The target is a DUF3892 domain-containing protein from Bacillales, and the sequence used here may be only one domain of it. The binder is a small protein of 71 residues. Each structure here, and each change in binding, is computed rather than measured, so whether any of these designs really binds is unknown.

The target sequence is MSNKWADYLISAVRYHNNEDYIEELAVHVDNGESVGASSSWSRQKVVSSINKGSTFFTIYKQNTQWTKGAKVEVRIIDSENYLRTDSNRIKKDNLGQLPKY

The starting binder is QSYPVTESLSKEPDEFMVNVVVDGGIYLAIIDAKTFEARHLRFDDNGKPLSDDLKARIKARALELIKKYLQ

Structure prediction before any mutation:
């Protein structure tokens, strides 16, 4: 049995100018006990992947370790998809306190 | 439970995605694959602007990793 947190892990986000939507994400494969190299994923690629059943968690650097954050889910508000780690119905992407680039 | 922080490199079509360790911190350096200029290297983990010195050291380390990859 794998001790993975998810299929994929997100370590950083780049927002559009208004910070309502994510443009790109730094995504890693969860290798079980290690974090793979980051890849550039579009917002839509993440949304598609979640809708197909893949799981995503945020990760945070703490000292020399990555720690598990929160599950990333797609919320549908007024027929639009949003990436969120909470259940709030706010028309804005929000993955918590992830570093921005 | 936690995973170790390690440096890494991924080559994308137009950029290198490089996670580097500088001064005990890990940083994402995105390096243009044609010009070798850093993209989006602006903020620390708290959203504060990176100092010019730290940016230069992050870029320098990322370029070292890229050079090894290209050998």
């Amino acid at each position: 049995m794998s001790n993975k947190w998810a299929d994929y892990l997100i370590s950083a986000v780049r927002y559009h100018n208004n910070e309502d939507y994510i443009e790109e994400l730094a995504v890693h494969v969860d290798n079980g006990e290690s974090v793979g190299a980051s890849s550039s994923w579009s917002r839509q690629k993440v949304v598609s992947s979640i809708n197909k059943g893949s799981t995503f968690f945020t990760i945070y650097k703490q000292n020399t370790q990555w720690t598990k954050g929160a599950k990333v889910e797609v919320r549908i508000i007024d027929s639009e998809n949003y990436l969120r780690t909470d259940s709030n119905r706010i028309k804005k992407d929000n993955l918590g306190q992830l570093p921005k680039y | 439970q936690s995973y170790p922080v390690t440096e890494s490199l991924s080559k994308e079509p137009d950029e290198f995605m490089v996670n580097v360790v500088v001064d005990g911190g890990i940083y994402l350096a995105i390096i243009d694959a044609k010009t070798f200029e850093a993209r989006h290297l602006r903020f620390d983990d708290n959203g504060k602007p990176l100092s010019d010195d730290l940016k230069a050291r992050i870029k320098a380390r990322a370029l070292e990793l890229i050079k090894k990859y290209l050998q």

The site on the target combines strands and loops. One part is made of loop residues Trp5, Asp30, Gly32, Glu33, Ser34 and Val35, with Leu9 beside them. Next to it runs a strand stretch through Gln65, Trp66 and Thr67. Further along are the small polar residues Ser38, Ser39 and Ser40, with Glu24 close by, and at the far side lies the chain end, Pro99, Lys100 and Tyr101. The starting binder meets this surface with an N-terminal loop, four strands and the loop after the fourth strand. That starting design is the first baseline.

What happens if binder Leu9, on the first strand, becomes Ile while Arg42, in the loop after strand four, becomes Asn? This double mutant is predicted to bind about as well as the baseline, which stays in place. Residue 9 only grazes target Ala37 before and after. Arg42 hydrogen-bonds to the backbone of target Tyr101, and Asn42 does the same with Lys100. One polar contact replacing another may explain the level result.

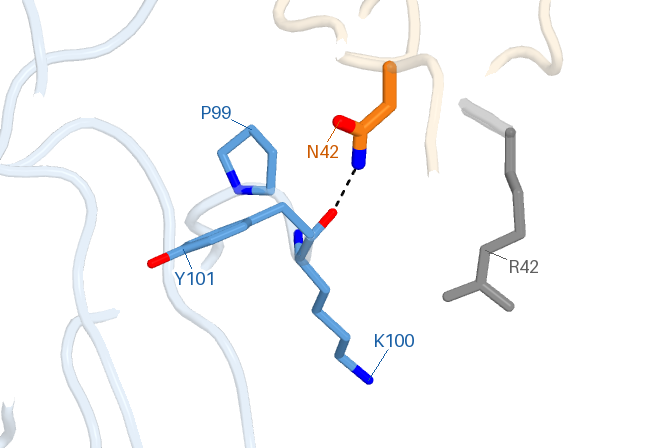
Arg42 to Asn near target Pro99, Lys100 and Tyr101, with the old binder laid onto the new pose; the old side chain is gray, the new one orange and the target blue. These views use one predicted model apiece and draw its polar contacts as dashes; the discussion ignores those that don't recur across predictions.

Binder Ser2 sits in the N-terminal loop, where it touches target Gln65 and hydrogen-bonds to it. Would a large aromatic do more there, with Ser2 to Trp? The mutant is predicted to bind far more weakly, and the baseline is kept. Trp2 still rests against Gln65, but the hydrogen bond is gone and no new partner appears. A bulky, mostly nonpolar ring probably suits this polar spot poorly.

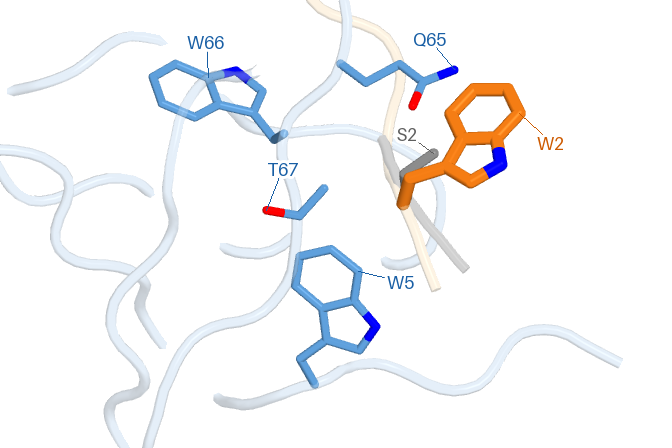
Ser2 to Trp beside target Trp5, Gln65, Trp66 and Thr67.

Binder Glu12, on strand one, lies against target Ser39 and hydrogen-bonds to the backbone of Ser40. With the target's Glu24 nearby, what does reversing the charge do, Glu12 to Arg? It brings a large predicted loss, so the baseline does not change. Yet Arg12 gains a salt bridge with Glu24 and a hydrogen bond to Ser40. Elsewhere, binder Arg42 loses its hydrogen bond to the backbone of Tyr101. The contacts do not account for so large a drop.

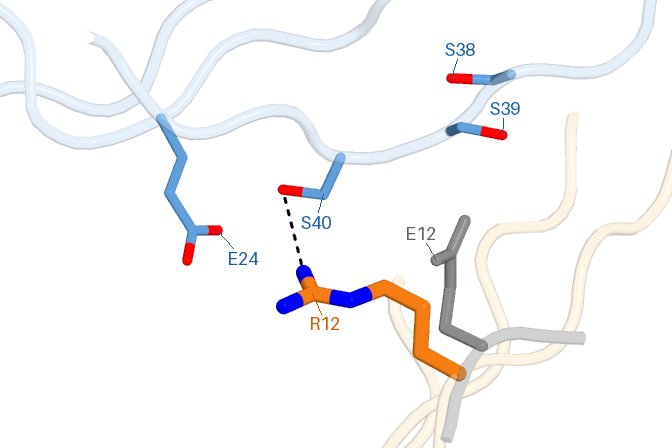
Glu12 to Arg near target Glu24, Ser38, Ser39 and Ser40.

Does a different positive residue fare the same way at that position, if Glu12 becomes Lys and, on strand two, Asn19 becomes Gln? Here predicted binding is about level with the baseline, which remains. Lys12 only grazes Ser40, and Gln19 gives up the hydrogen bond Asn19 makes to target Ser38. Small gains elsewhere, such as binder Met17 reaching Tyr101, may offset those losses. Positive charge at position 12 is therefore not enough to explain the Arg result.

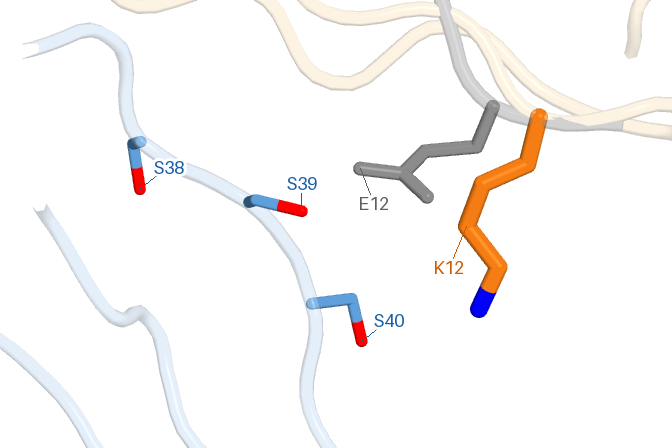
Glu12 to Lys near target Ser38, Ser39 and Ser40.

Binder Tyr3, in the N-terminal loop, lies among target Trp5, Leu9, Asp30, Gly32, Glu33, Ser34 and Val35. It hydrogen-bonds to Asp30 and pairs backbone to backbone with Trp66. Can a smaller aromatic ring take its place, Tyr3 to His? This substitution is predicted to diminish binding greatly, and the baseline stands. The model cannot place His3 with confidence, so none of Tyr3's contacts can be counted on. The smaller, more polar ring may fill the site less well.

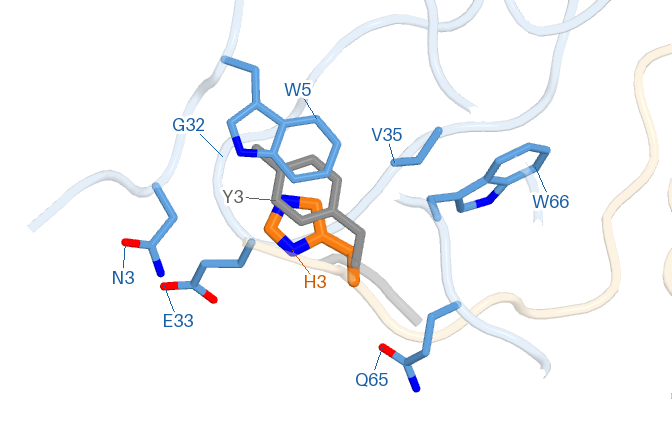
Tyr3 to His near target Trp5, Gly32, Glu33, Val35 and Trp66.

Could length and charge replace the ring, with Tyr3 to Arg, while Glu12 is cut back to Ser? The double mutant is predicted to bind more weakly, a plain loss, and the baseline is unchanged. Arg3 forms a salt bridge with target Asp30 and keeps the backbone pairing with Trp66, but it no longer touches Leu9 or Glu33. Ser12 has no lasting contact with the target. Either change could contribute, and this pair cannot separate them.

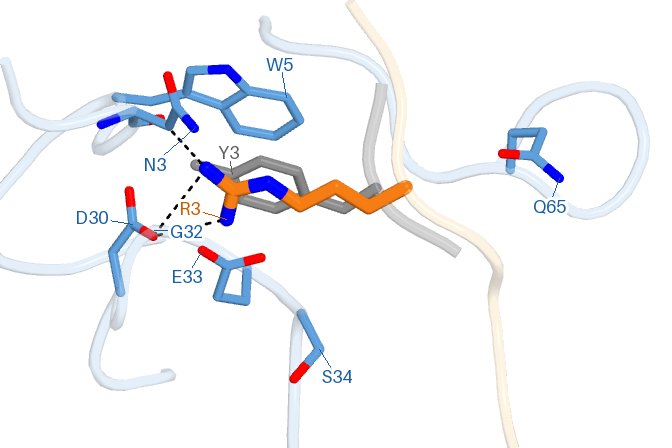
Tyr3 to Arg near target Asn3, Trp5, Asp30, Gly32, Glu33 and Ser34.

What if position 3 carries a small polar side chain instead, Tyr3 to Asn? A large predicted loss follows, leaving the baseline as it is. Asn3 has no reliable placement, and the broad contact made by Tyr3 is not recovered. Asn is probably too small to cover the same group of target residues.

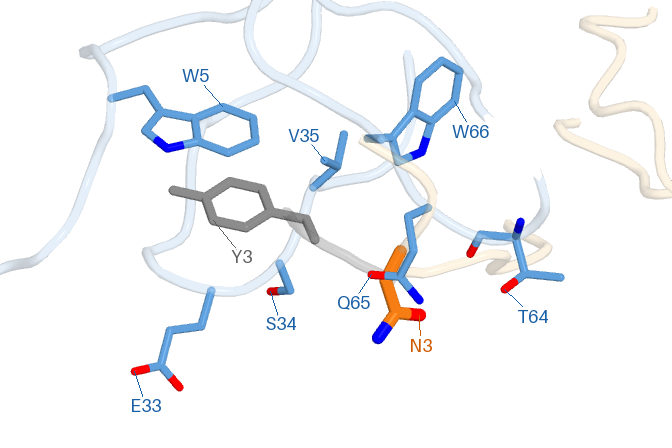
Tyr3 to Asn, laid onto the earlier design's pose, near target Trp5, Glu33, Ser34, Val35 and Trp66.

On the third strand, binder Ile30 rests against target Tyr101. Does a second aromatic ring help there, Ile30 to Tyr? The mutant is predicted to bind far more weakly, so Ile30 remains in the baseline. The new side chain cannot be positioned confidently, and the contact with Tyr101 is no longer assured. A larger side chain with a polar end may not fit where a compact nonpolar one does.

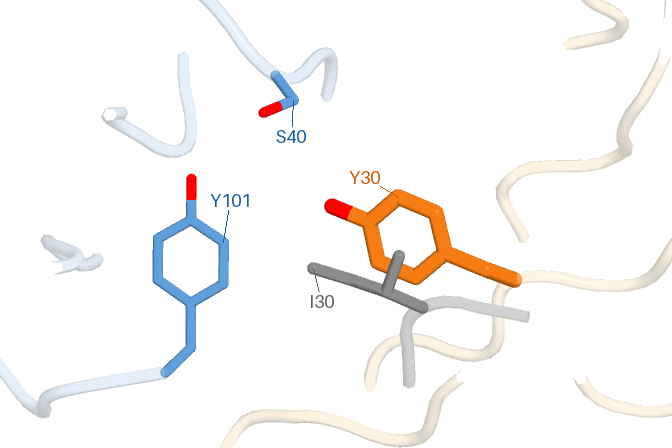
Ile30 to Tyr near target Ser40 and Tyr101.

Is it enough for position 3 to be large and nonpolar, without a ring, as in Tyr3 to Met? Predicted binding again falls by a large margin, and the baseline holds. Met3 has no dependable position among the residues Tyr3 touches. It is flexible and has neither an aromatic ring nor a hydroxyl group, which may be why it cannot stand in for Tyr.

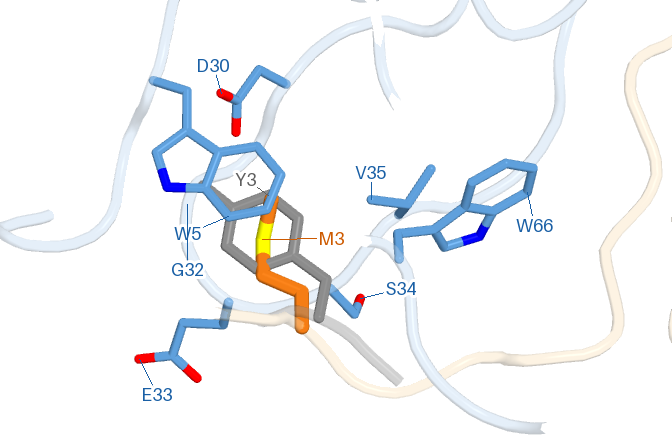
Tyr3 to Met near target Trp5, Asp30, Gly32, Glu33, Ser34, Val35 and Trp66.

How do two modest polar changes behave, Ser2 to Asn in the N-terminal loop and Ser10 to Thr on strand one? Together they give a plain predicted gain, and this mutant becomes the new baseline. Asn2 loses the hydrogen bond to Gln65 but now lies against target Gln65, Trp66 and Thr67. Thr10 keeps the hydrogen bond Ser10 makes to the backbone of Ser38. The wider contact at position 2 may help, though the pair alone cannot prove it.

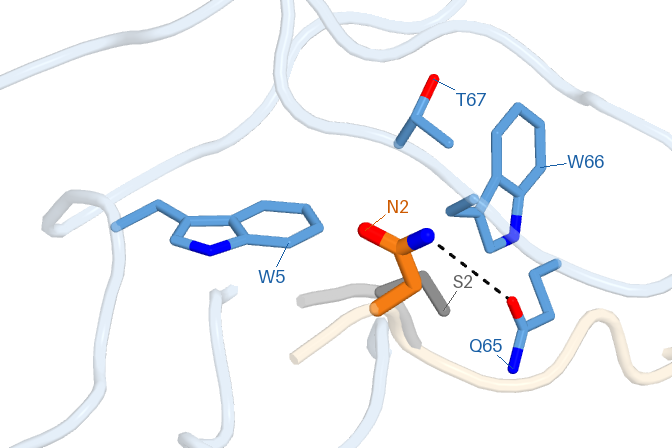
Ser2 to Asn near target Trp5, Gln65, Trp66 and Thr67.

Binder Thr6 is in the N-terminal loop but has no steady contact with the target. Does it matter if Thr6 becomes Ile? It is predicted to diminish binding greatly, and the baseline keeps Thr6. Ile6 makes no steady contact either, so the interface offers no explanation. A residue that does not touch the target can still matter to the prediction.

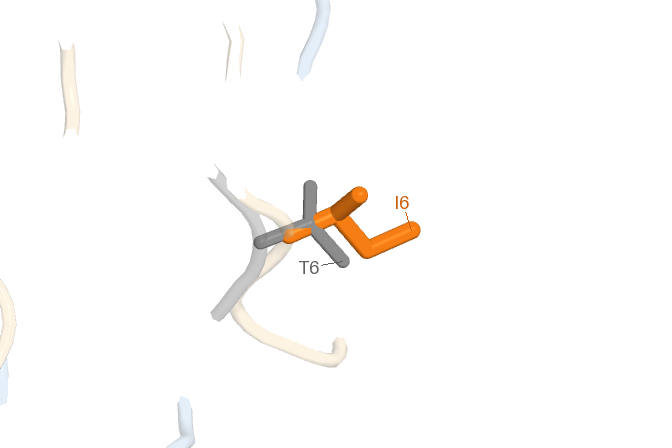
Thr6 to Ile, with no target residue close enough to be drawn.

What follows from Tyr3 to Thr combined with Gly25 to Asp, at the start of strand three? Another large predicted loss, and the baseline carries on. In this baseline Tyr3 also hydrogen-bonds to the backbone of target Gly32. Neither Thr3 nor Asp25 is placed with confidence, while Gly25 had only grazed Lys61. The small Thr probably cannot cover Tyr3's surroundings, but the share due to Asp25 is unknown.

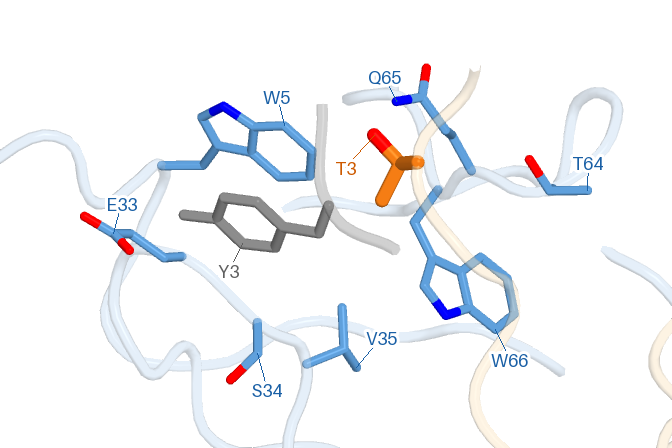
Tyr3 to Thr, laid onto the earlier design's pose, near target Trp5, Glu33, Ser34, Val35 and Trp66.

Binder Glu15, on strand two, sits near target Glu24, so two negative charges face each other. What does Glu15 to Arg do? The substitution is predicted to boost binding plainly, and it joins the baseline. Arg15 forms a salt bridge with Glu24 and a hydrogen bond to Ser40. Replacing like charges with opposite ones is the likely reason.

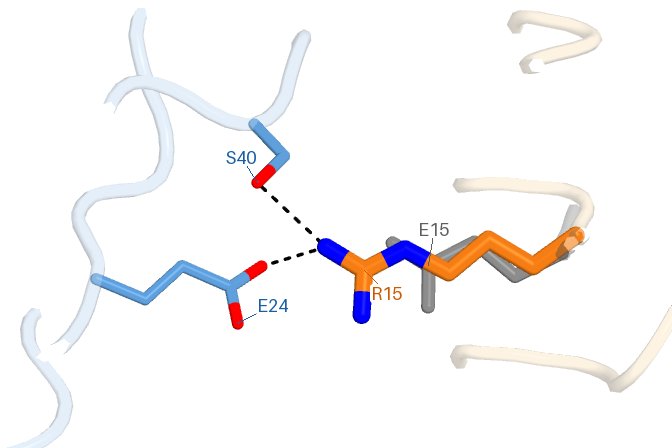
Glu15 to Arg near target Glu24 and Ser40.

Can the N-terminal loop take a rigid residue, Asn2 to Pro, while Glu12 on strand one becomes Gly? This double mutant is predicted to bind far more weakly, and the baseline stays put. Pro2 touches only Gln65, Gly12 loses the hydrogen bond to the backbone of Ser40, and the whole pose shifts, taking the salt bridge between Arg15 and Glu24 with it. The two substitutions cannot be told apart.

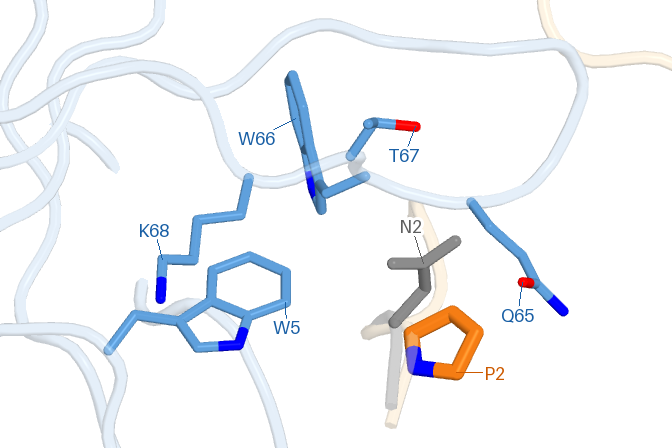
Asn2 to Pro near target Trp5, Gln65, Trp66, Thr67 and Lys68.

Does the methyl group on Thr10 matter, or does Thr10 to Ser do as well? Predicted binding is essentially unchanged, and the baseline keeps Thr10. Both side chains hydrogen-bond to the backbone of target Ser38. This also suggests that Asn2, more than Thr10, accounts for the gain when the two arrived together.

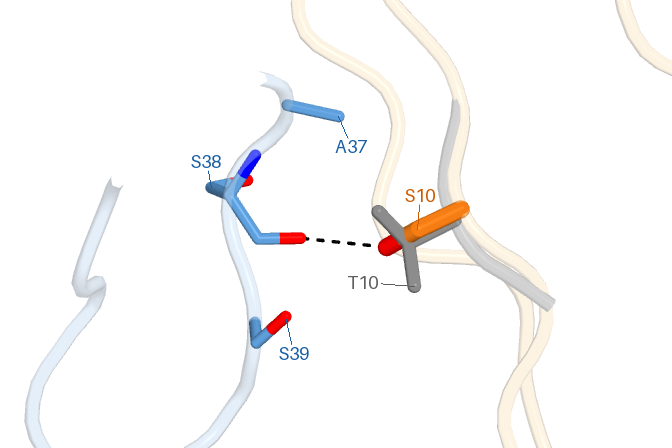
Thr10 to Ser near target Ala37, Ser38 and Ser39.

Would a longer polar side chain serve at position 3, with Tyr3 to Gln, alongside Arg15 to Lys? The pair brings a large predicted loss, so neither is adopted. Gln3 keeps contact with Trp5, Glu33, Ser34 and Val35 but loses Leu9, Asp30 and Gly32. Lys15 keeps the salt bridge with Glu24 but not the hydrogen bond to Ser40. The pose also shifts, so blame cannot be divided, though the narrower reach of Gln3 may contribute.

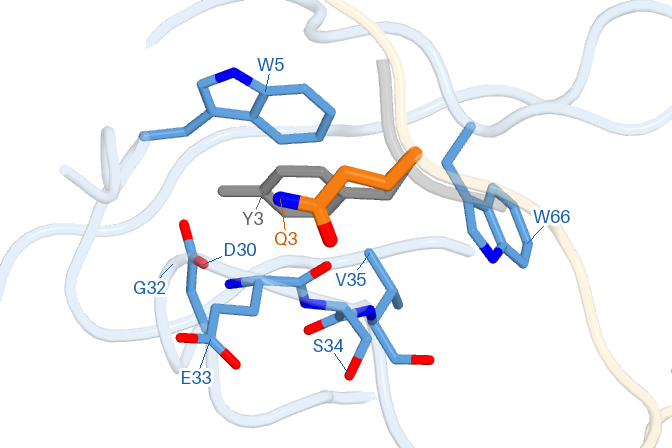
Tyr3 to Gln near target Trp5, Asp30, Gly32, Glu33, Ser34, Val35 and Trp66.

What if Asn2 returns to Ser while Leu28, on strand three against target Tyr101, is trimmed to Gly? Predicted binding drops sharply, and the baseline is retained. Neither new residue has a confident position. Gly28 has no side chain to offer Tyr101, which may be part of the reason, but the effect of Ser2 is not isolated.

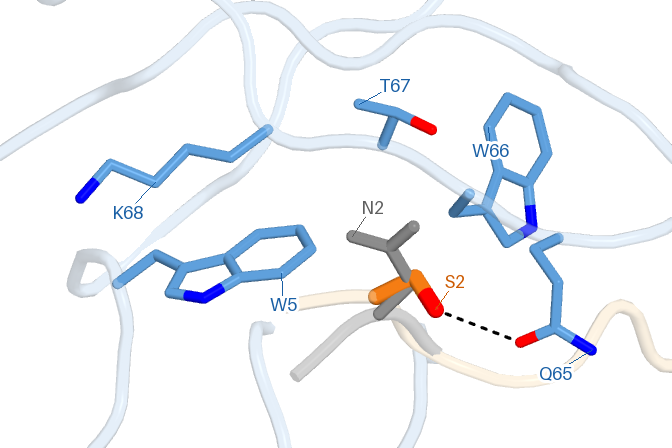
Asn2 to Ser near target Trp5, Gln65, Trp66, Thr67 and Lys68.

How does the binder respond to Asn19 to Asp on strand two, together with Asp32 to Asn on strand three, away from the target? The double mutant is predicted to bind more tightly, a plain gain, and it replaces the baseline. Asp19 keeps the hydrogen bond to target Ser38, and residue 32 has no steady contact in either form. Nearby, Met17 now reaches Ala26 and Ser38, and Glu12 adds a hydrogen bond to Ser40, while His40 and Arg42 lose contacts with Tyr101. The gain belongs to the pair, and the contacts do not show which substitution matters more.

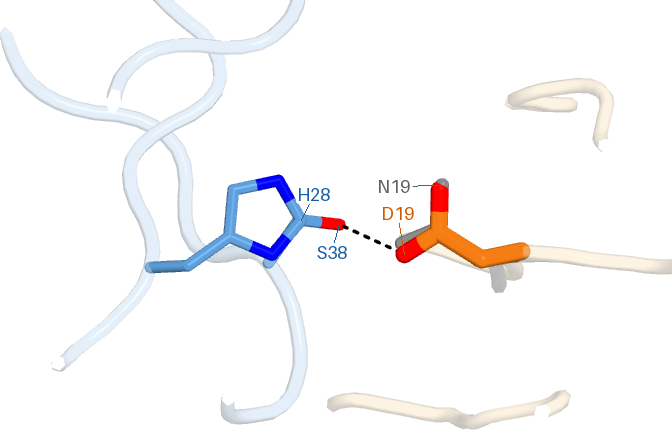
Asn19 to Asp near target His28 and Ser38.

This mutant is the best design overall, with a large predicted gain over the starting binder. It carries Asn2, Thr10, Arg15, Asp19 and Asn32.

The final binder is QNYPVTESLTKEPDRFMVDVVVDGGIYLAIINAKTFEARHLRFDDNGKPLSDDLKARIKARALELIKKYLQ

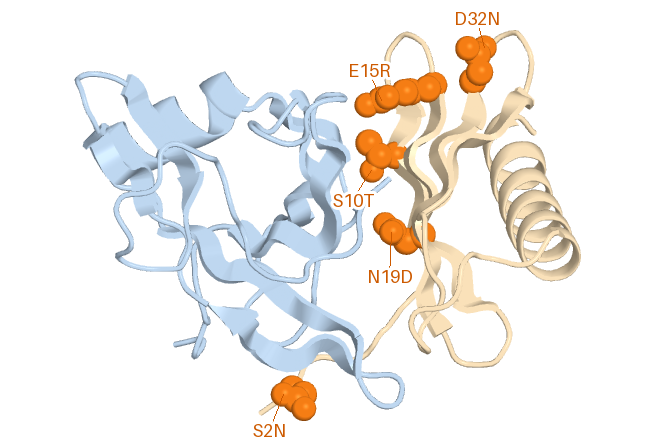
The whole final complex, with the target pale blue, the binder pale orange and the side chains that differ from the start shown as orange spheres.

What does this target want from a binder? Above all, the predictions favor Tyr at position 3, among target Trp5, Leu9, Asp30 and the Gly32 to Val35 loop. Every replacement tried there accompanies a loss, although Arg, Thr and Gln were tested only alongside other changes. Beside it, position 2 favors a small polar residue, with Asn the best supported, and Trp is one to avoid; the case against Pro is less certain.

Facing target Glu24, position 15 favors a positive charge, and Arg is the tested choice. Along the target's serines, position 10 accepts Ser or Thr equally, and position 19 does well with a side chain that can hydrogen-bond to Ser38, though the advantage of Asp is not isolated. Position 12 is harder to read: Glu is the safe choice and Arg is best avoided, while Lys is tolerated in one pair.

Near target Tyr101, the predictions favor keeping the nonpolar Ile30, and probably Leu28 too. Finally, Thr6 is worth leaving alone despite its lack of contact, a reminder that a list of contacts does not explain every predicted result.